Substitutions in a minibinder against a Humibacter universal stress protein

The binder covers a largely nonpolar surface on a universal stress protein from Humibacter: an exposed strand edge, the helices on either side and the neighbouring loops. Every structure and every effect on binding described here is a computed prediction, and none has been measured.

Target sequence: MSEAAGSQPGGDAASARPVLVGVIADVPDVVITEAAALARDLGAPLVFATVEPLRYSISTLPDGSVLSMPLDPDVADTQEETFDPDLIARIRSLVADFAAEFIARAGDPAIELGRLAEERNARVIAVGTRKPGFRASLEEFLAGSIAVSLAHNQARPVVVIPVAHTIEGHDPARRGDAPDAA

Starting binder, 72 residues: SEDEEDAEEIFEKLDEIYEENPDEKFIAVIFPKNYPPEEIDELLSILFVPKDTVPRRTSSGRIILFVFLPSQ

Substitutions are always in the binder. Each variant is compared with the parent, the best design up to that point.

1. Asp6, on the binder's first helix, lies against target His152, and Ile46, on its second, against target Asp41 and Leu42. Is binding better after Asp6Val + Ile46Phe, or not? It is predicted to be much worse, with no reliable placement on the target. Losing a polar partner for the histidine may matter, but the two changes cannot be separated.

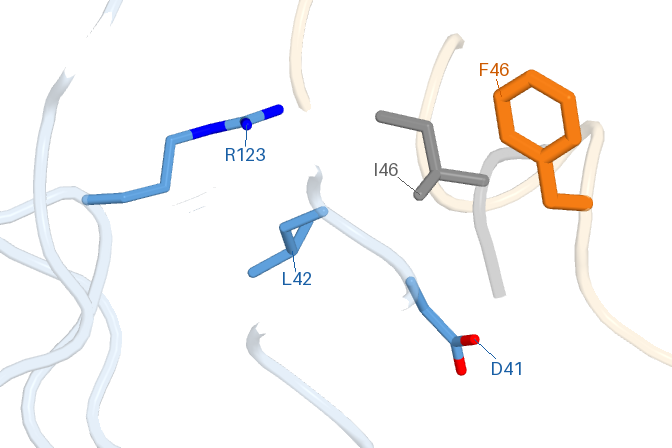
Ile46Phe, laid onto the parent's pose beside target Asp41, Leu42 and Arg123, with the old side chain gray, the new one orange and the target's residues blue. In every panel, a dashed line is a polar contact in that particular model; the discussion ignores those that don't recur across predictions.

2. Binder Tyr18 touches target Lys131, Pro132 and Pro162, Ala28 pairs its backbone with target Val160, and Pro32 meets target Ala155, Arg156 and Pro157. Does binding go down with Tyr18Arg + Ala28Val + Pro32Leu? Yes, predicted binding drops steeply, and no convincing complex forms. Proline restricts the backbone, so replacing it might loosen the loop after the pairing strand.

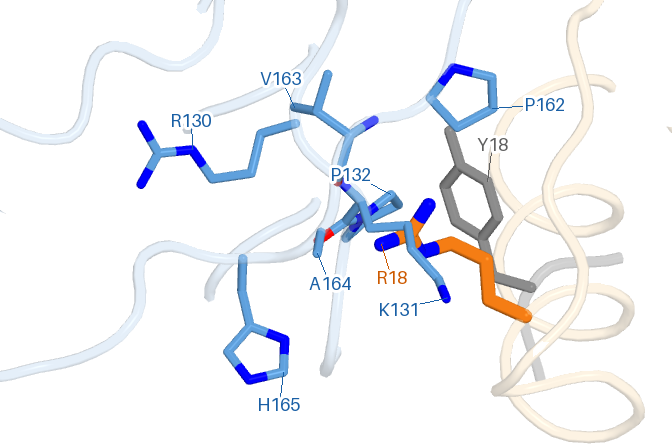
Tyr18Arg, laid onto the parent's pose near target Lys131, Pro132, Pro162 and His165.

3. Binder Ala7 grazes target Val148 and His152, Val29 grazes target Pro157 to Val159, and Arg62 hydrogen-bonds to target His152 and the Ala151 backbone. How would Ala7Trp + Val29Thr + Arg62Gly change the interaction? It is expected to weaken it greatly. The binder's position becomes uncertain, perhaps because glycine cannot replace arginine's bonds or tryptophan crowds the helix.

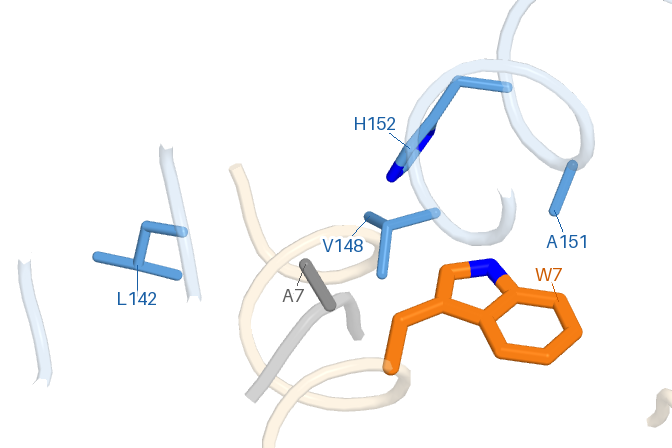
Ala7Trp near target Leu142, Val148, Ala151 and His152.

4. Two binder loop residues, Tyr35 and Leu69, rest on target Pro157 and Glu34, respectively. Is binding worse or better with Tyr35Leu + Leu69Phe? Far worse, in the prediction, which finds no dependable arrangement. Aromatic rings stack well on proline, so the tyrosine may be missed, though either substitution could be responsible.

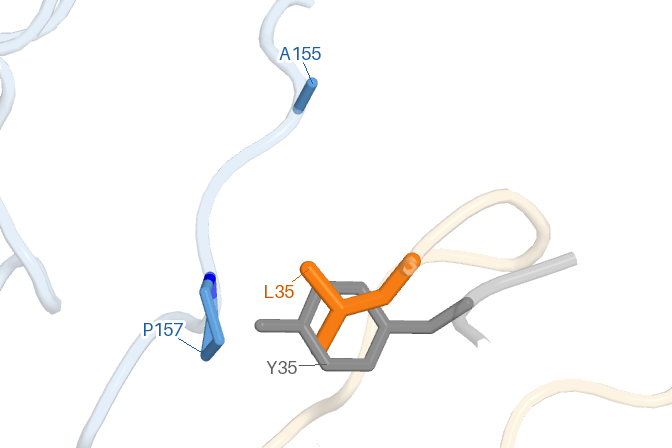
Tyr35Leu beside target Ala155 and Pro157.

5. Binder Asp6, Ala7 and Arg62 gather around target His152, with Arg62 also bonding to target Ala151. Would Asp6Glu + Ala7Gly + Arg62Lys count as affinity maturation? No, computed affinity erodes badly, and no trustworthy pose emerges. The charges are preserved, but lysine lacks arginine's hydrogen-bonding geometry and glycine tends to destabilize helices; either could contribute.

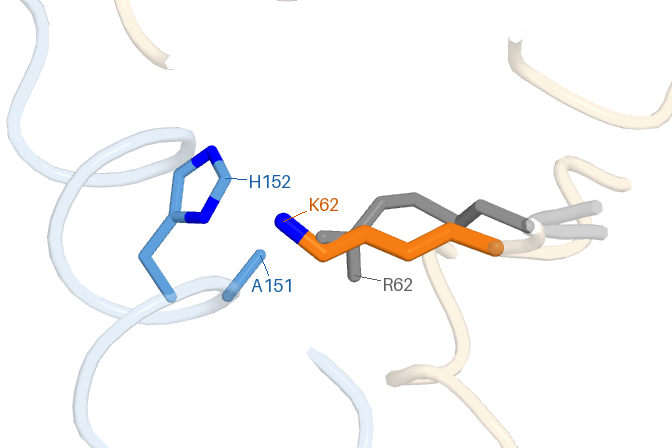
Arg62Lys beside target Ala151 and His152.

6. Glu8, on the binder's first helix, has no steady target contact, while Ile46 touches target Asp41 and Leu42. Which binds more strongly, Glu8Arg + Ile46Gln or the parent? The variant appears far stronger in the prediction and becomes the parent. Arg8 reaches target Leu138 and Gln46 stays on Leu42, although binder Tyr18 and Leu47 lose target Pro162 and Leu38. Arginine's long stem may cover the leucine, and glutamine may suit a site bordered by charges, but neither is tested alone.

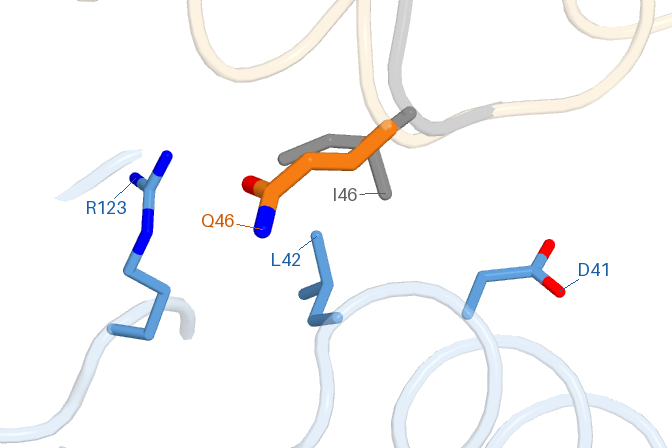
Ile46Gln beside target Asp41, Leu42 and Arg123.

7. Binder Tyr18 now touches only target Lys131, Ala28 pairs with target Val160, and Phe48 brushes target Asp41. Is binding better after Tyr18Trp + Ala28Pro + Phe48Val, or not? No better; the prediction is essentially unchanged, and the parent stays. Trp18 adds target Pro132 and Pro162, Pro28 keeps a backbone bond, and Val48 settles against Asp41. These gains may be offset by contacts that binder Lys25, Phe26 and Ile27 lose.

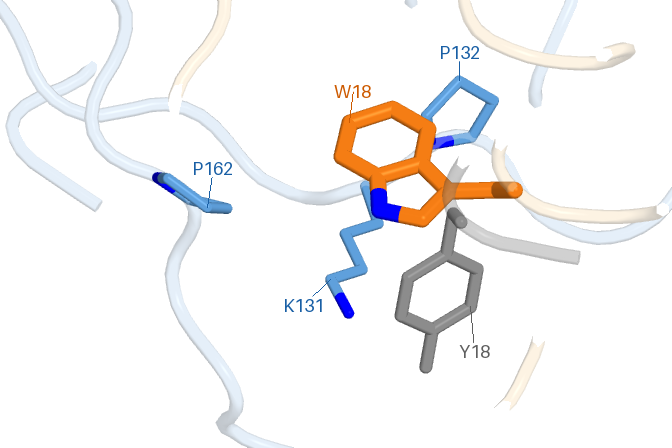
Tyr18Trp beside target Lys131, Pro132 and Pro162.

8. Binder Asp6 hydrogen-bonds to target His152, and Gln46 rests on target Leu42. Does binding go down with Asp6Leu + Gln46Lys? Yes, it is predicted to drop. Leu6 lies against target Val148, Ala151 and His152 but cannot make the bond, while Lys46 brings positive charge close to target Arg123. That repulsion and the lost bond plausibly outweigh the extra packing.

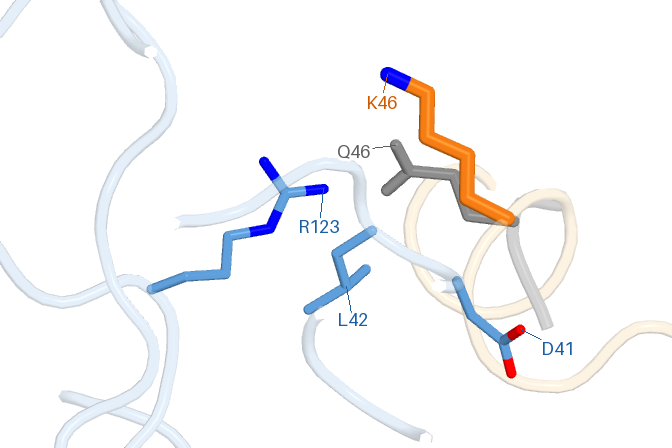
Gln46Lys beside target Asp41, Leu42 and Arg123.

9. Binder Arg8 touches target Leu138, Lys25 forms a salt bridge with target Glu34, and Pro32 meets target Ala155 and Arg156. How would Arg8Gly + Lys25Asn + Pro32Ile change the interaction? The modelled interaction weakens sharply, leaving no credible pose. Packing, a charge pair and loop rigidity are all put at risk together, so the cause is unclear.

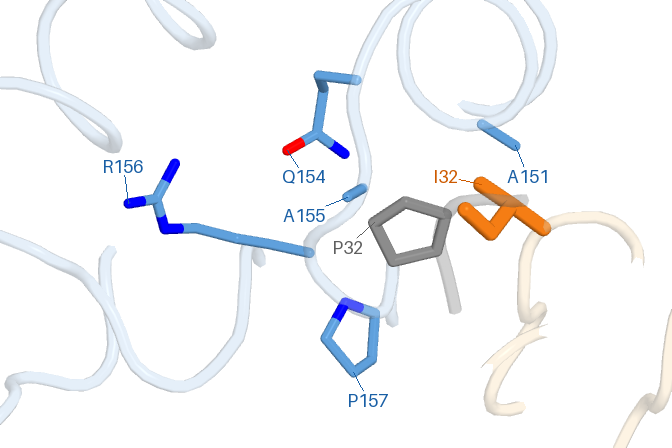
Pro32Ile near target Ala155, Arg156 and Pro157.

10. Binder Asp3 touches target His152, Asp15 touches target Pro132, and Ala28 pairs with target Val160. Is binding worse or better with Asp3Leu + Asp15Val + Ala28Leu? Much worse, by prediction. All three contacts survive, Leu3 adds target Val148 and Ser149, and Leu28 takes over packing on Val160 from binder Ile30. The contacts do not explain so large a loss.

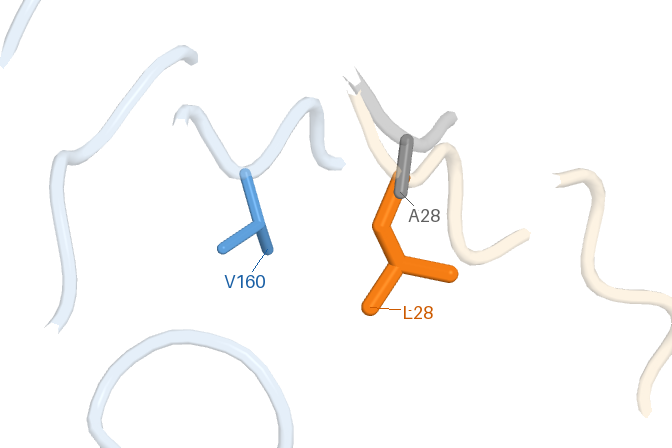
Ala28Leu beside target Val160.

11. On the binder's second helix, Glu39 has no lasting target contact, Glu42 skims target Arg123, and Leu43 sits on target Leu42. Would Glu39Asp + Glu42Gln + Leu43Lys mature affinity? No, predicted affinity falls heavily, and the binder cannot be placed with confidence. Putting a charge into a leucine-to-leucine contact is a plausible cause, though it is not isolated.

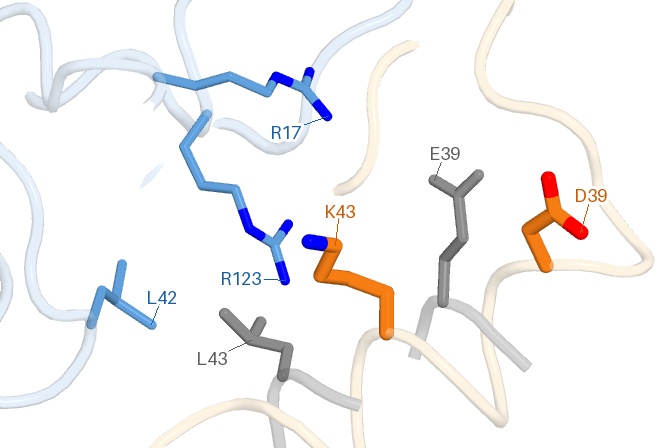
Leu43Lys and Glu39Asp, laid onto the parent's pose near target Arg17, Leu42 and Arg123.

12. Binder Tyr18 touches target Lys131, Glu42 skims target Arg123, and Gln46 rests on target Leu42. Which binds more strongly, Tyr18Thr + Glu42Arg + Gln46Phe or the parent? Neither; their predicted binding looks equivalent, and the parent is retained. Thr18 and Phe46 keep the same partners, while Arg42 has no steady one. These positions seem to tolerate quite different side chains.

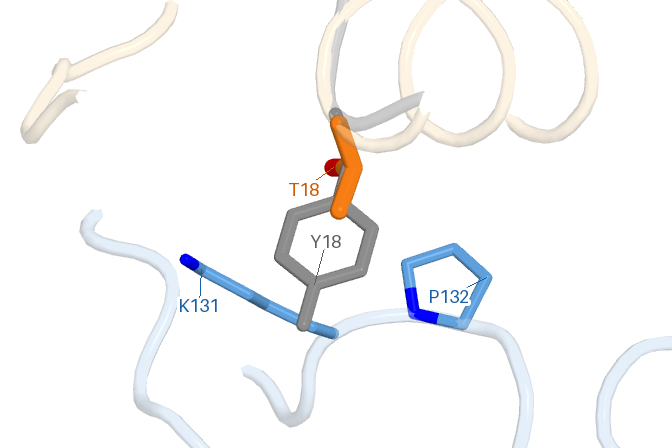
Tyr18Thr beside target Lys131 and Pro132.

13. Binder Phe11 contacts target Pro132, Leu138 and Phe141; Ile30 pairs with target Val158 and lies on Val160; Phe48 brushes target Asp41. Is binding better after Phe11Leu + Ile30Phe + Phe48Glu, or not? No, it is computed to be worse. The binder shifts: Leu11 moves to target Arg135, Glu139 and Leu142, Phe30 adds Leu138 and Leu142, and Glu48 still only brushes Asp41. Binder Asp6 and Arg62 lose their bonds to target His152 and Ala151, suggesting that the repacking pulls them out of position.

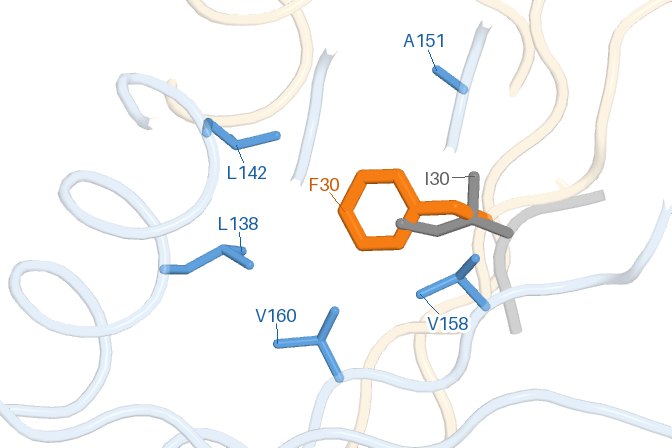
Ile30Phe among target Leu138, Leu142, Ala151, Val158 and Val160.

14. Binder Asp6 bonds to target His152, Ala28 to target Val160, and Gln46 rests on target Leu42. Does binding go down with Asp6Asn + Ala28Ser + Gln46Glu? Yes, the predicted drop is large. The binder adopts a different pose, with Asn6 lacking a steady partner, Ser28 pairing with both target Val158 and Val160, and Glu46 on target Arg135. The original strand alignment seems to be disturbed, though no single substitution can be blamed.

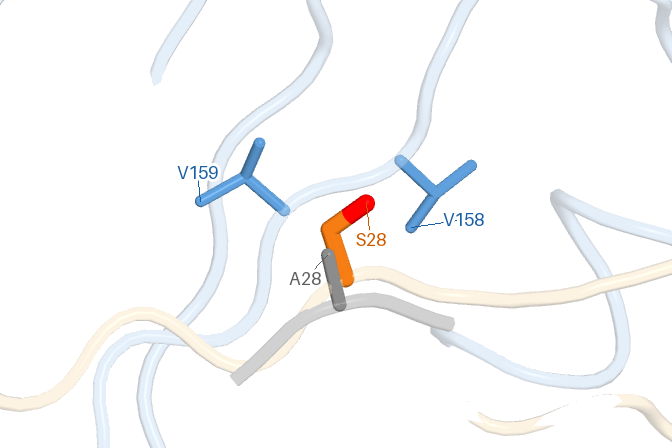
Ala28Ser near target Val158 and Val159, with the old binder laid onto the new pose.

15. Binder Asp3, Tyr18 and Val29 touch target His152, Lys131 and Val159, respectively. How would Asp3Glu + Tyr18Arg + Val29Ile change the interaction? It likely wouldn't, according to the prediction, so the parent stands. The pose shifts and Arg18 moves to target His165, but Glu3 and Ile29 keep their partners, probably because both changes are conservative.

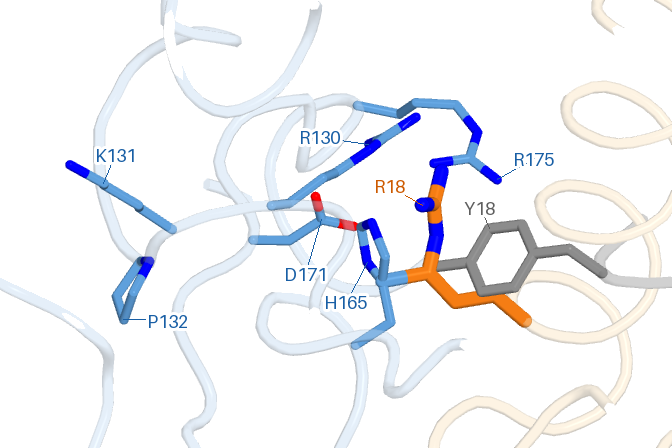
Tyr18Arg near target Lys131, Pro132 and His165.

16. Binder Phe11 contacts target Pro132, Leu138 and Phe141, Gln46 rests on target Leu42, and Phe48 brushes target Asp41. Is binding worse or better with Phe11Tyr + Gln46Glu + Phe48Met? Neither; it is predicted to hold level, and the parent remains. Tyr11 keeps all three partners, as suits a similar ring, and Met48 has none. Glu46 adds a salt bridge to target Arg123, with no evident net benefit.

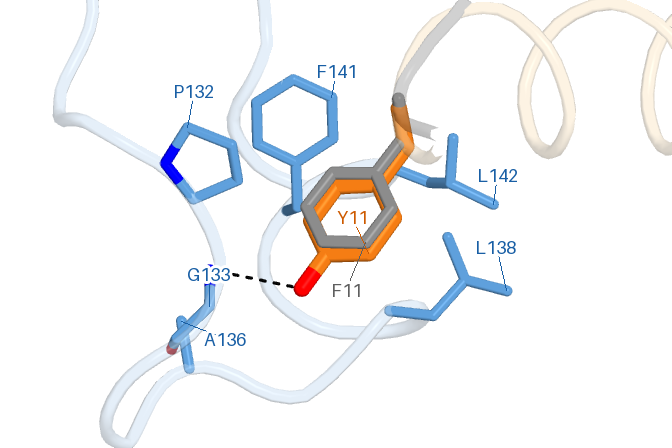
Phe11Tyr among target Pro132, Leu138, Phe141 and Leu142.

17. Binder Tyr18 touches target Lys131, while Ile30 pairs with target Val158 and lies on Val160. Would Tyr18Glu + Ile30Lys mature affinity? No, predicted affinity erodes severely. In a shifted pose, Glu18 forms a salt bridge with target Arg135, Lys30 meets target Phe141 and Ala151, and binder Asp3 and Asp6 leave His152. Since position 18 has accepted varied residues, a charged lysine in nonpolar surroundings is the likelier cause.

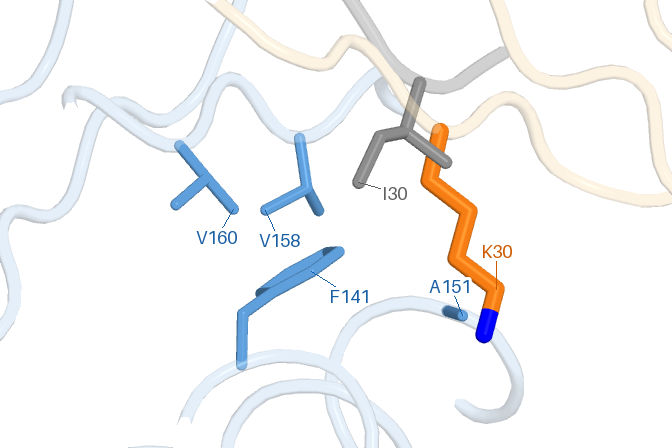
Ile30Lys among target Phe141, Ala151, Val158 and Val160.

18. Binder Phe11 contacts target Pro132, Leu138 and Phe141, Val29 touches target Val159, and Lys51, in a loop, has no steady partner. Which binds more strongly, Phe11Tyr + Val29Ile + Lys51Tyr or the parent? The variant is predicted to be stronger and is kept. Tyr11 trades target Phe141 for Leu142, Ile29 stays on Val159, and Tyr51 hydrogen-bonds to target Asp41. Binder Tyr18 also regains both prolines. The first two substitutions each appeared in neutral variants, which hints at Tyr51's new bond without isolating it.

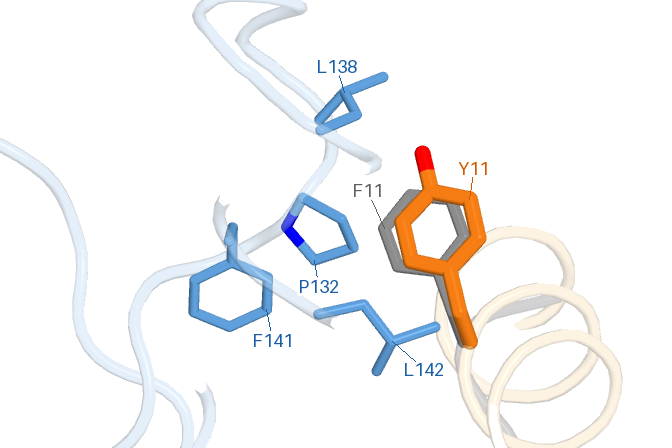
Phe11Tyr beside target Pro132, Leu138, Phe141 and Leu142.

The best design carries Glu8Arg + Phe11Tyr + Val29Ile + Ile46Gln + Lys51Tyr. It has a confidently modelled interface and is predicted to bind far better than the starting binder.

Final sequence: SEDEEDAREIYEKLDEIYEENPDEKFIAIIFPKNYPPEEIDELLSQLFVPYDTVPRRTSSGRIILFVFLPSQ

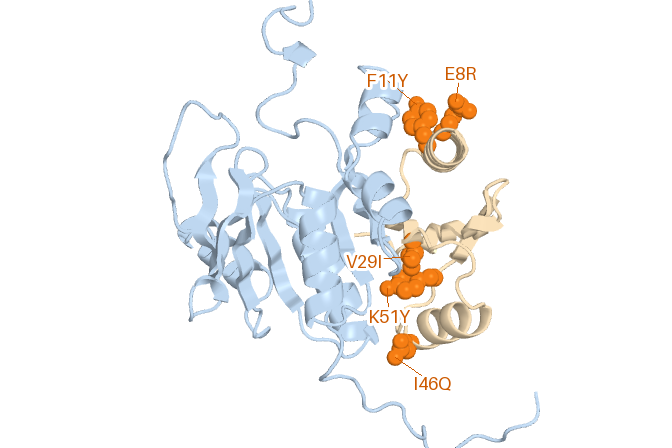
The final complex, with the target pale blue, the binder pale orange and side chains that differ from the start as orange spheres.

The predictions favor a binder strand whose positions 28 and 30 pair with the backbone of target Val160 and Val158, with isoleucines at 27, 29 and 30 covering Val159 and Val160. They favor an aromatic ring at binder position 11 against target Pro132, Leu138 and Leu142, and keeping Pro32, Tyr35 and Leu43 for packing.

Around this core, they favor polar partners: binder Asp6 for target His152, Arg62 for the Ala151 backbone, Lys25 for Glu34, Gln46 for Arg123 and Tyr51 for Asp41. Binder Arg8 arrives with the largest gain, although it has no steady contact in the final model. Positions 18 and 48 appear more forgiving.

The changes to avoid, all inferred from combined substitutions, are lysine at binder positions 30, 43 or 46, a bulky ring at 30, and replacement of Asp6, Pro32 or Arg62. Extra contacts alone do not reliably improve predicted binding, especially when the pose shifts to make them.